A phenylalanine on one helix of the DNA topology modulation protein FlaR, from the Terrabacteria group, marked the site for this helical minibinder. Other aromatic and aliphatic side chains lay around it, with polar and charged residues nearby. All structures and binding changes described here were computed, not measured.

Target sequence: MKILVAGYSSSGKSTFSKRLSRHYGIDVLHIDTIFFGPNWVERDHEKVEDEITEFMKRDKWIIDGQYRKLATERYDECDQLFLFDFNRFKCLYGAIVRRIKYHNQNRDTIAEGCKERLNFGFIWWILFSGRTKESKALMKLYKEKYKDKTIVFKNRRQVNKYLRSIGYQGSLKYE

Starting binder: MYERLSRKFLRTWRKAASKDELDEEDGDELRDATRELKDYIRENGLDVSPEYMKFLEAIELALANQ

The two are predicted to dock like this:
Amino acid sequence: MKILVAGYSSSGKSTFSKRLSRHYGIDVLHIDTIFFGPNWVERDHEKVEDEITEFMKRDKWIIDGQYRKLATERYDECDQLFLFDFNRFKCLYGAIVRRIKYHNQNRDTIAEGCKERLNFGFIWWILFSGRTKESKALMKLYKEKYKDKTIVFKNRRQVNKYLRSIGYQGSLKYE
Amino acid sequence: MYERLSRKFLRTWRKAASKDELDEEDGDELRDATRELKDYIRENGLDVSPEYMKFLEAIELALANQ
């Protein structure tokens, strides 16, 4: 069984990949862990490509992440594709509302919580990470070309329903 | 006035966030409410945090090229 998990990183994609790994007993490669070296500098693309190709020689694998230059080979080789296509404003709303509600239960921290919890880097990551015109076009192409082996998740409920349907026994709480 | 515009911004954002996929009408409403609130804050010199202004600008930018 060869599984590819792709889509927007702010959507809990990595948690899902780890849950599949635990459930099936299949090793997962998170592309982000090998794509960057120290100080978030991109590693040599040929070396990253070789590591992915070597990992794909296994009889069973899970690969988590999008790397456009390698996408065609990985998508052709996988038996199942999971595509995380969450509404970014839903992701942002949930993240901020959760932070505000937590602090509103404590009167002493209400004013401080709102100001200190609005981290621009985090907001930017939710709104823009992996959401370029090029990435959107790639997502559309995969939904069309690999439709028969692709499951698209639009929300957390659909992810949790899928995990229940395969008999996943672990906690479904968002970590 | 600020409170009315702030409530409109929050309402349009909640509506856009309630759907699995953002439709064009909800996106337009949120963008317009965000711009109106942002412009009001600037035109009236209101004392809001720079981080909140950057937040409103980021939302408006994300909606500019749907």

Residues numbered up to 66 below belong to the binder, and all higher numbers to the target. Each trial made two mutations in the baseline, the best design up to that point.

## Trial 1: Positions 14 and 19

It seemed from the prediction that the variant with Arg14 to Met and Lys19 to Ile bound less strongly than the baseline. Arg14, in the first helix, had packed against Tyr93 and donated a hydrogen bond that methionine cannot supply. Lys19, in the following loop, had bonded to Asn87 through its backbone. The variant could not be placed confidently, so the cause stayed uncertain.

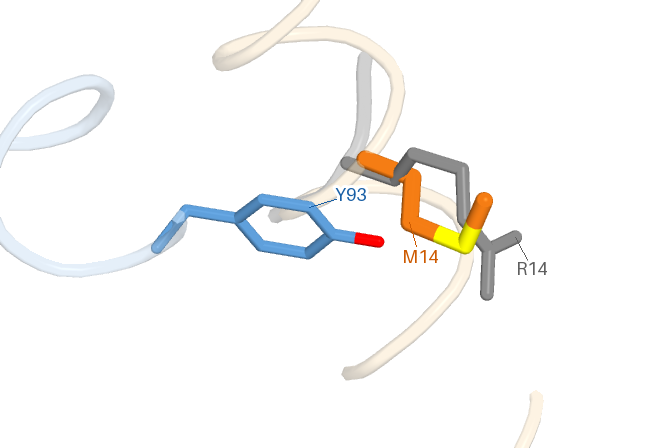
Arg14 to Met beside Tyr93, laid onto the earlier design's pose, with the old side chain gray, the new one orange and the target blue. Throughout, dashed lines are the polar contacts of just the one model drawn; the discussion ignores those that don't recur across predictions.

## Trial 2: Positions 17 and 62

The binder with Ala17 to Asn and Ala62 to Ser was a weaker predicted hit than the baseline. Ala17 had rested against Lys90 and Tyr93, and Ala62, in the third helix, against Phe89, Leu127 and Phe128. Polar groups may suit these close contacts poorly, although no reliable pose emerged to show it.

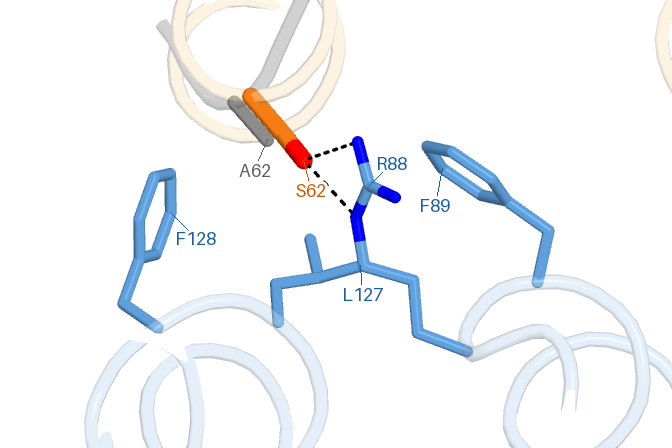
Ala62 to Ser among Arg88, Phe89, Leu127 and Phe128.

## Trial 3: Positions 13 and 55

Predicted affinity improved after Trp13 to Phe and Phe55 to Met. Trp13 had hydrogen-bonded to the backbone of Phe89 and packed against Leu92, Tyr93 and Ile96. Phenylalanine gave up that bond and lay against Phe89, Leu92 and Tyr93. In the third helix, Met55 kept Ile123 and exchanged Ile96 for Ile100 and Leu118. A smaller ring and a flexible chain may together have fitted this hydrophobic surface better. Both mutations entered the baseline.

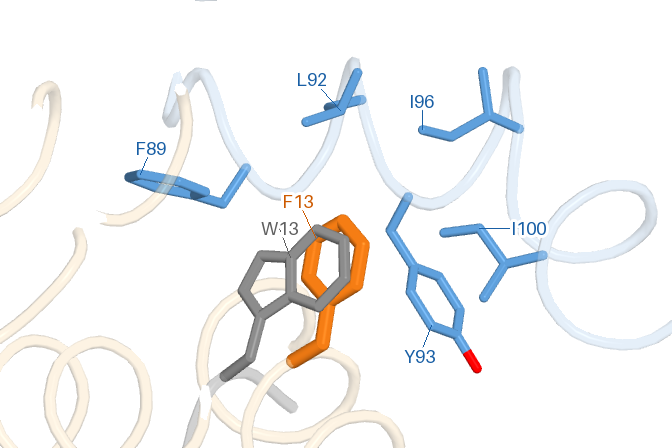
Trp13 to Phe with Phe89, Leu92, Tyr93 and Ile96.

## Trial 4: Positions 18 and 22

Carrying Ser18 to Glu and Leu22 to Asn, the binder was predicted to bind worse than the baseline. Ser18 had only grazed Lys90, whereas Glu18 made a backbone hydrogen bond to it. In the loop, Leu22 had covered Phe89, but Asn22 lay against Asn87. Losing nonpolar cover on the ring plausibly outweighed the new bond.

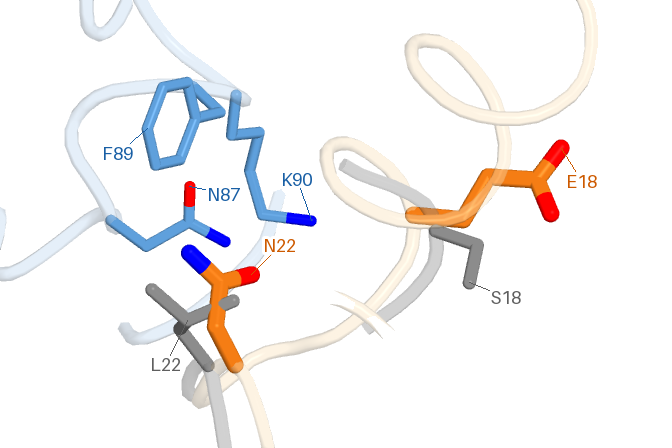
Leu22 to Asn and Ser18 to Glu near Asn87, Phe89 and Lys90.

## Trial 5: Positions 9 and 30

The Phe9 to Tyr and Leu30 to Arg substitutions sharply reduced predicted affinity. Phe9 had hardly reached Ile100, while Leu30, in the second helix, had packed against Phe89. Putting a charge in that nonpolar spot was a possible cause, but the variant had no trustworthy pose and the mutations were not separated.

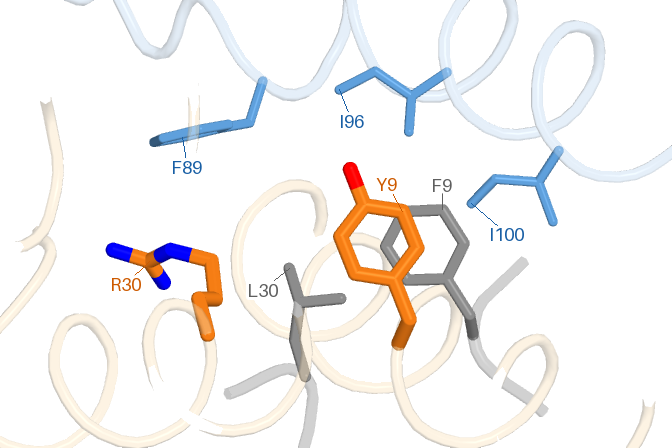
Phe9 to Tyr and Leu30 to Arg with Phe89, Ile96 and Ile100.

## Trial 6: Positions 13 and 59

The variant with Phe13 to Val and Ile59 to Pro appeared, in the model, to bind less strongly than the baseline. Its placement was uncertain. Valine probably could not span Phe89, Leu92 and Tyr93 as the ring had, and proline may have disrupted the third helix where Ile59 had met Leu92.

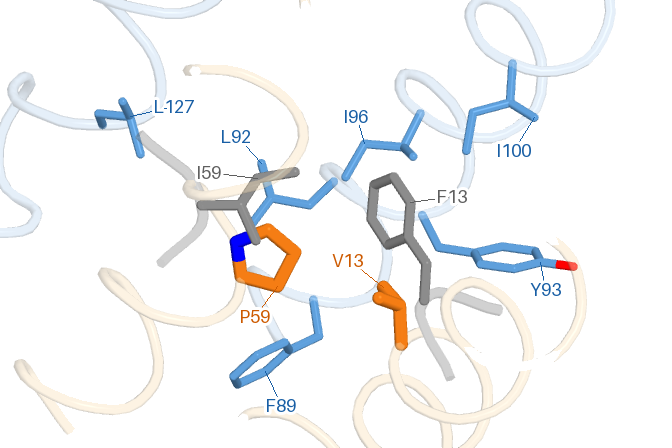
Phe13 to Val and Ile59 to Pro facing Phe89, Leu92 and Tyr93.

## Trial 7: Positions 21 and 30

With Glu21 to Asp and Leu30 to Phe, the binder was a stronger predicted hit than the baseline. The shorter acid kept the loop's salt bridge to Lys154. Phe30 packed against Phe89 as leucine had, and Ala62 regained a contact with that ring. A broader aromatic surface may have enclosed Phe89 better, though neither mutation was tested alone. Both were carried forward.

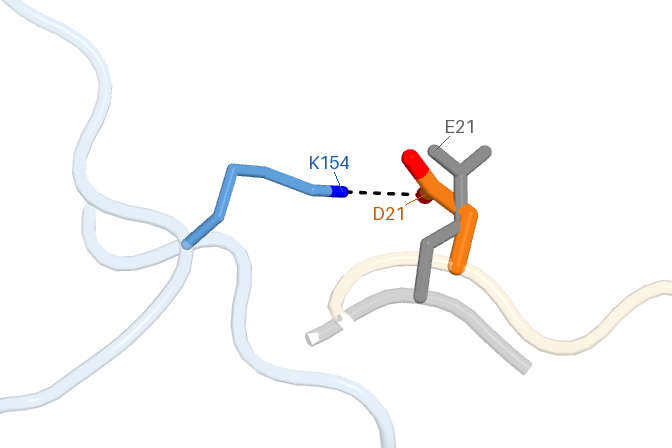
Glu21 to Asp beside Lys154.

## Trial 8: Positions 51 and 65

Computed affinity rose after Glu51 to Asn and Asn65 to Glu, at opposite ends of the third helix. Glu51 had merely brushed Leu118, but Asn51 hydrogen-bonded to its backbone, and an amide can donate a bond where a carboxylate cannot. Asn65 had lacked a steady contact, whereas Glu65 formed a salt bridge with Arg88 and packed against Phe128. Either anchor could have helped, and both joined the baseline.

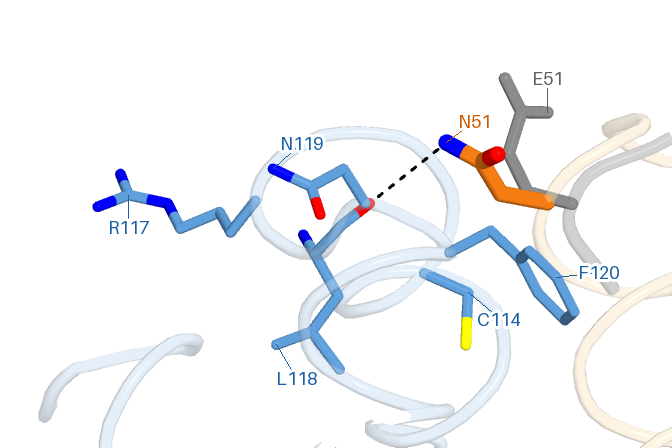
Glu51 to Asn near Leu118, Asn119 and Phe120.

## Trial 9: Positions 10 and 31

Carrying Leu10 to Trp and Arg31 to Ser, the binder bound worse than the baseline in the prediction. Leu10, in the first helix, had touched Ile110, and the larger tryptophan lay against Tyr93 and Ile96 instead. Position 31 had no steady target contact either way, so any effect there was presumably indirect, perhaps through serine's weaker preference for helices.

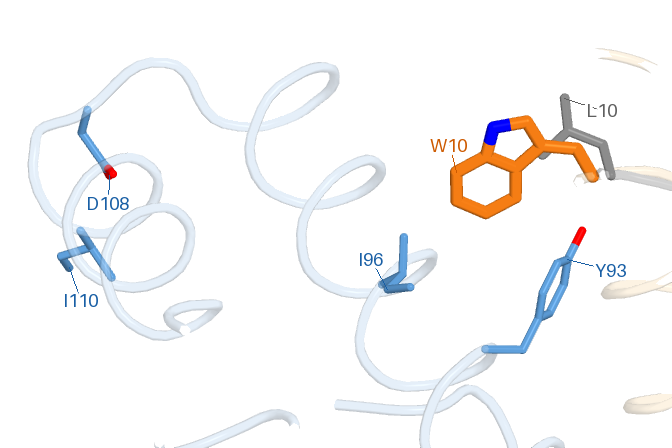
Leu10 to Trp with Tyr93, Ile96 and Ile110.

## Trial 10: Positions 10 and 19

The Leu10 to Trp and Lys19 to Gln substitutions were about neutral for predicted affinity. This time Trp10 kept Ile110 while adding Tyr93 and Ile96, and Arg14 regained its hydrogen bond to Tyr93. Gln19 preserved the backbone bonds to Asn87 and Lys90. Tryptophan could apparently be accommodated, but the extra contacts brought no net gain and the baseline stood.

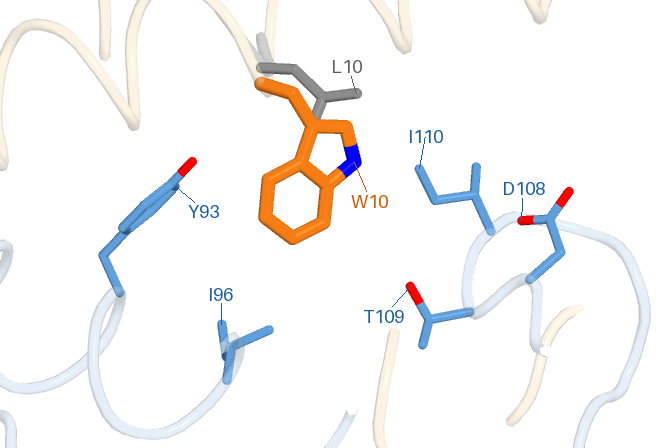
Leu10 to Trp alongside Tyr93, Ile96, Thr109 and Ile110.

## Trial 11: Positions 19 and 24

It seemed that the variant with Lys19 to Gln and Glu24 to Lys bound about as strongly as the baseline in the model. Gln19 again held Asn87 and Lys90 through its backbone, which needs no charged side chain. Position 24, in the second helix, made no lasting target contact with either charge. Neither mutation was kept.

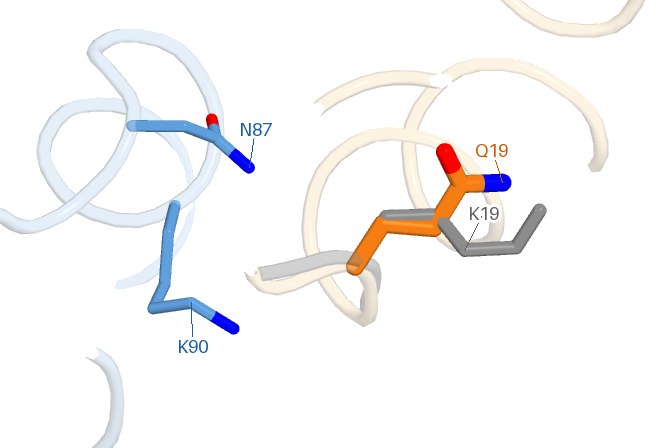
Lys19 to Gln beside Asn87 and Lys90.

## Trial 12: Positions 14 and 19

The binder with Arg14 to Lys and Lys19 to Leu was a predicted hit comparable to the baseline. Lysine's long chain packed against Tyr93 as arginine's had, and even nonpolar Leu19 retained both backbone bonds. The loop's shape probably mattered more here than its charge. The baseline was unchanged.

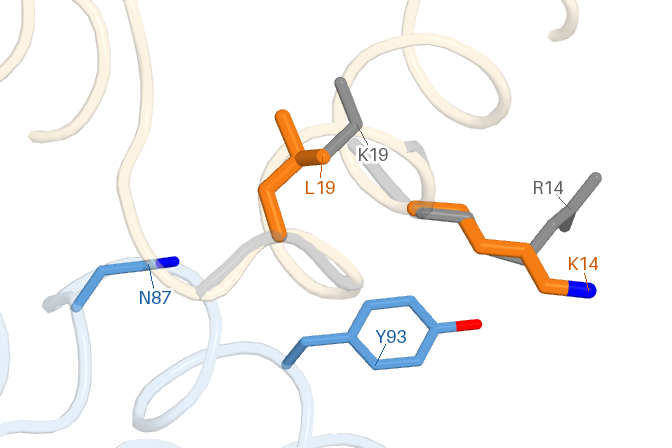
Lys19 to Leu and Arg14 to Lys with Asn87 and Tyr93.

## Trial 13: Positions 17 and 63

Predicted affinity fell steeply after Ala17 to Leu and Leu63 to Ile. Leu17 kept alanine's contacts and added packing against Lys90, while Ile63 still touched Phe89. However, Phe13 lost Leu92, Tyr93 and Ile96. Extra bulk at position 17 may have levered the first helix away, although the changed branching at position 63 could also have contributed.

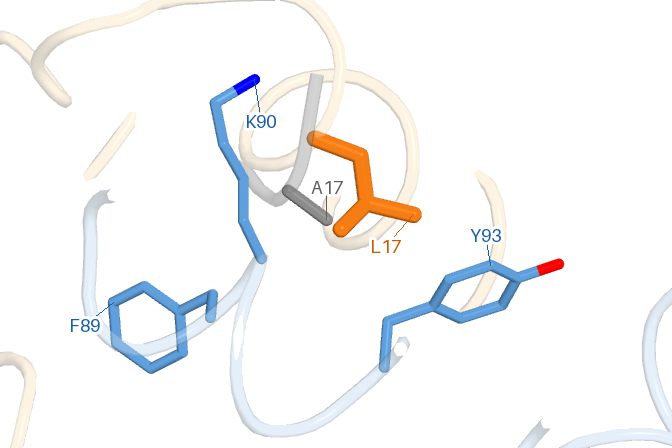
Ala17 to Leu among Phe89, Lys90 and Tyr93.

## Trial 14: Positions 9 and 62

Carrying Phe9 to Leu and Ala62 to Ile, the binder was expected to bind far worse than the baseline, and it had no dependable pose. Phe9 had made no steady target contact, though it may have supported the fold. Ala62 had sat against Arg88, Phe89 and Phe128, where a branched side chain probably lacked room.

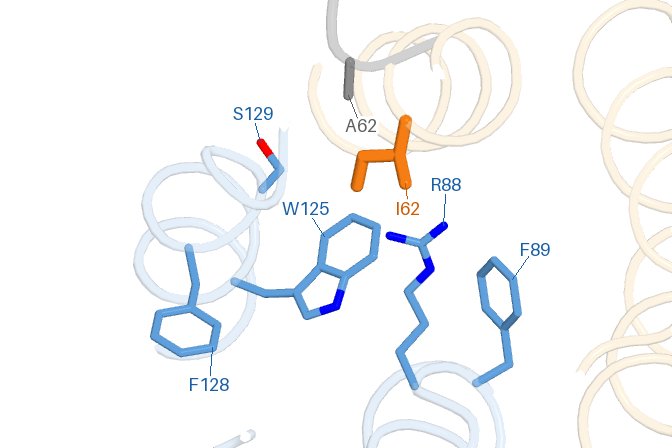
Ala62 to Ile with Arg88, Phe89 and Phe128.

## Trial 15: Positions 59 and 62

The Ile59 to Leu and Ala62 to Leu substitutions greatly reduced computed affinity. Leu59 kept Leu92 and added Phe89 and Leu127, while Leu62 traded Arg88 for Leu127 and Arg131. Elsewhere, Arg14 bonded to Tyr93 and Asp20 paired with Lys90, but Ala17 and Lys19 lost their backbone bonds to Lys90, and Leu61 lost Trp124. The added bulk may have shifted the whole binder, so new contacts came at the expense of established ones.

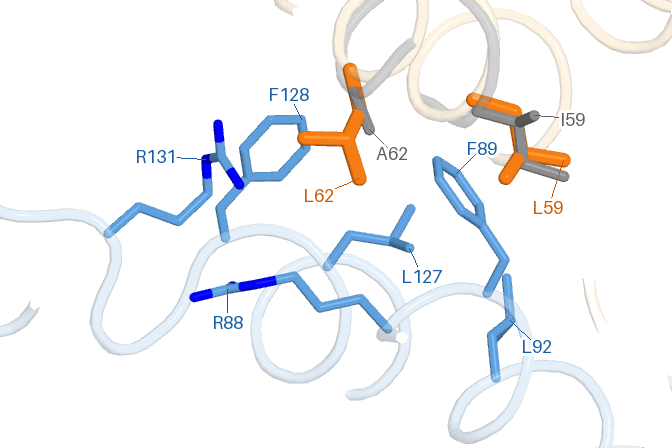
Ala62 to Leu and Ile59 to Leu with Phe89, Leu92, Leu127 and Phe128.

## Trial 16: Positions 14 and 55

The variant with Arg14 to Tyr and Met55 to Ala seemed, by prediction, to bind less strongly than the baseline. Tyr14 still packed against Tyr93. Met55 had by now settled against Ile110, Cys114 and Ile123, whereas alanine scarcely reached Phe120 and Ile123, probably leaving a gap. Phe13 also lost Phe89, and Asp21 came close to the like-charged Asp85.

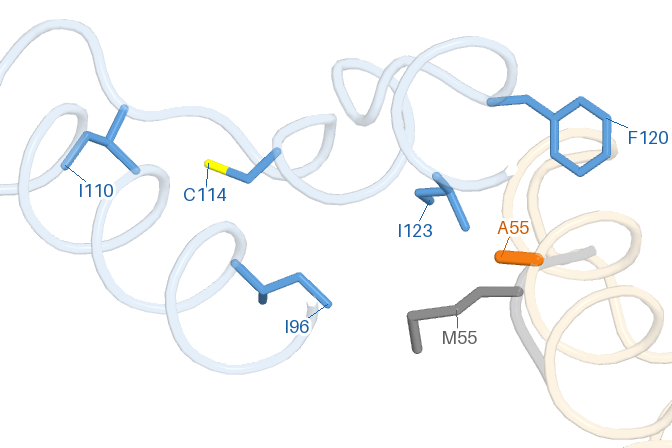
Met55 to Ala with Ile110, Cys114, Phe120 and Ile123.

The best design was the baseline from trial 8, carrying Trp13 to Phe, Glu21 to Asp, Leu30 to Phe, Glu51 to Asn, Phe55 to Met and Asn65 to Glu. It had a confidently modelled interface and was predicted to bind far better than the start.

Final binder: MYERLSRKFLRTFRKAASKDDLDEEDGDEFRDATRELKDYIRENGLDVSPNYMKMLEAIELALAEQ

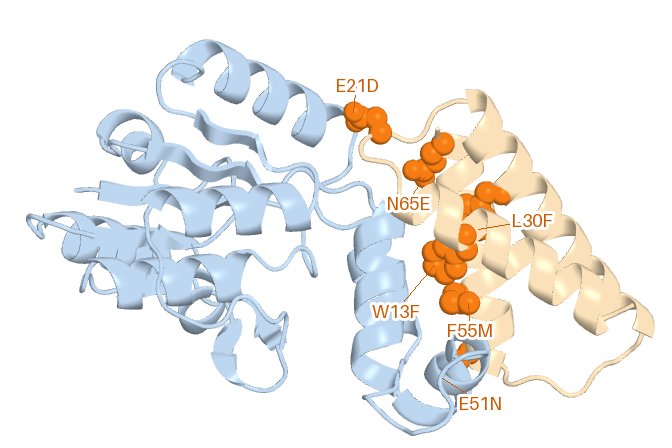
The final complex, with the target pale blue, the binder pale orange and side chains that differ from the start as orange spheres.

The predictions favored a binder that enclosed the target's Phe89 in nonpolar side chains: phenylalanines at 13 and 30, leucines at 22 and 63, and alanine at 62. Phe13 also covered Leu92, Tyr93 and Ile96. Along the third helix, a long, flexible Met55 reached Ile110, Cys114 and Ile123, Ile59 met Leu92, and Leu61 met Trp124 and Phe128.

Around this core, the preferred designs placed acids at 21 and 65 opposite Lys154 and Arg88, and an amide at 51 beside the Leu118 backbone. Ala16, Ala17 and Lys19 held Asn87 and Lys90 through their own backbone, and position 19 accepted glutamine or leucine.

Because mutations came in pairs, the cautions are inferences. The predictions argued against anything larger than alanine at 17 or 62, polar side chains at 22 or 30, small ones at 13 or 55, and proline in the third helix.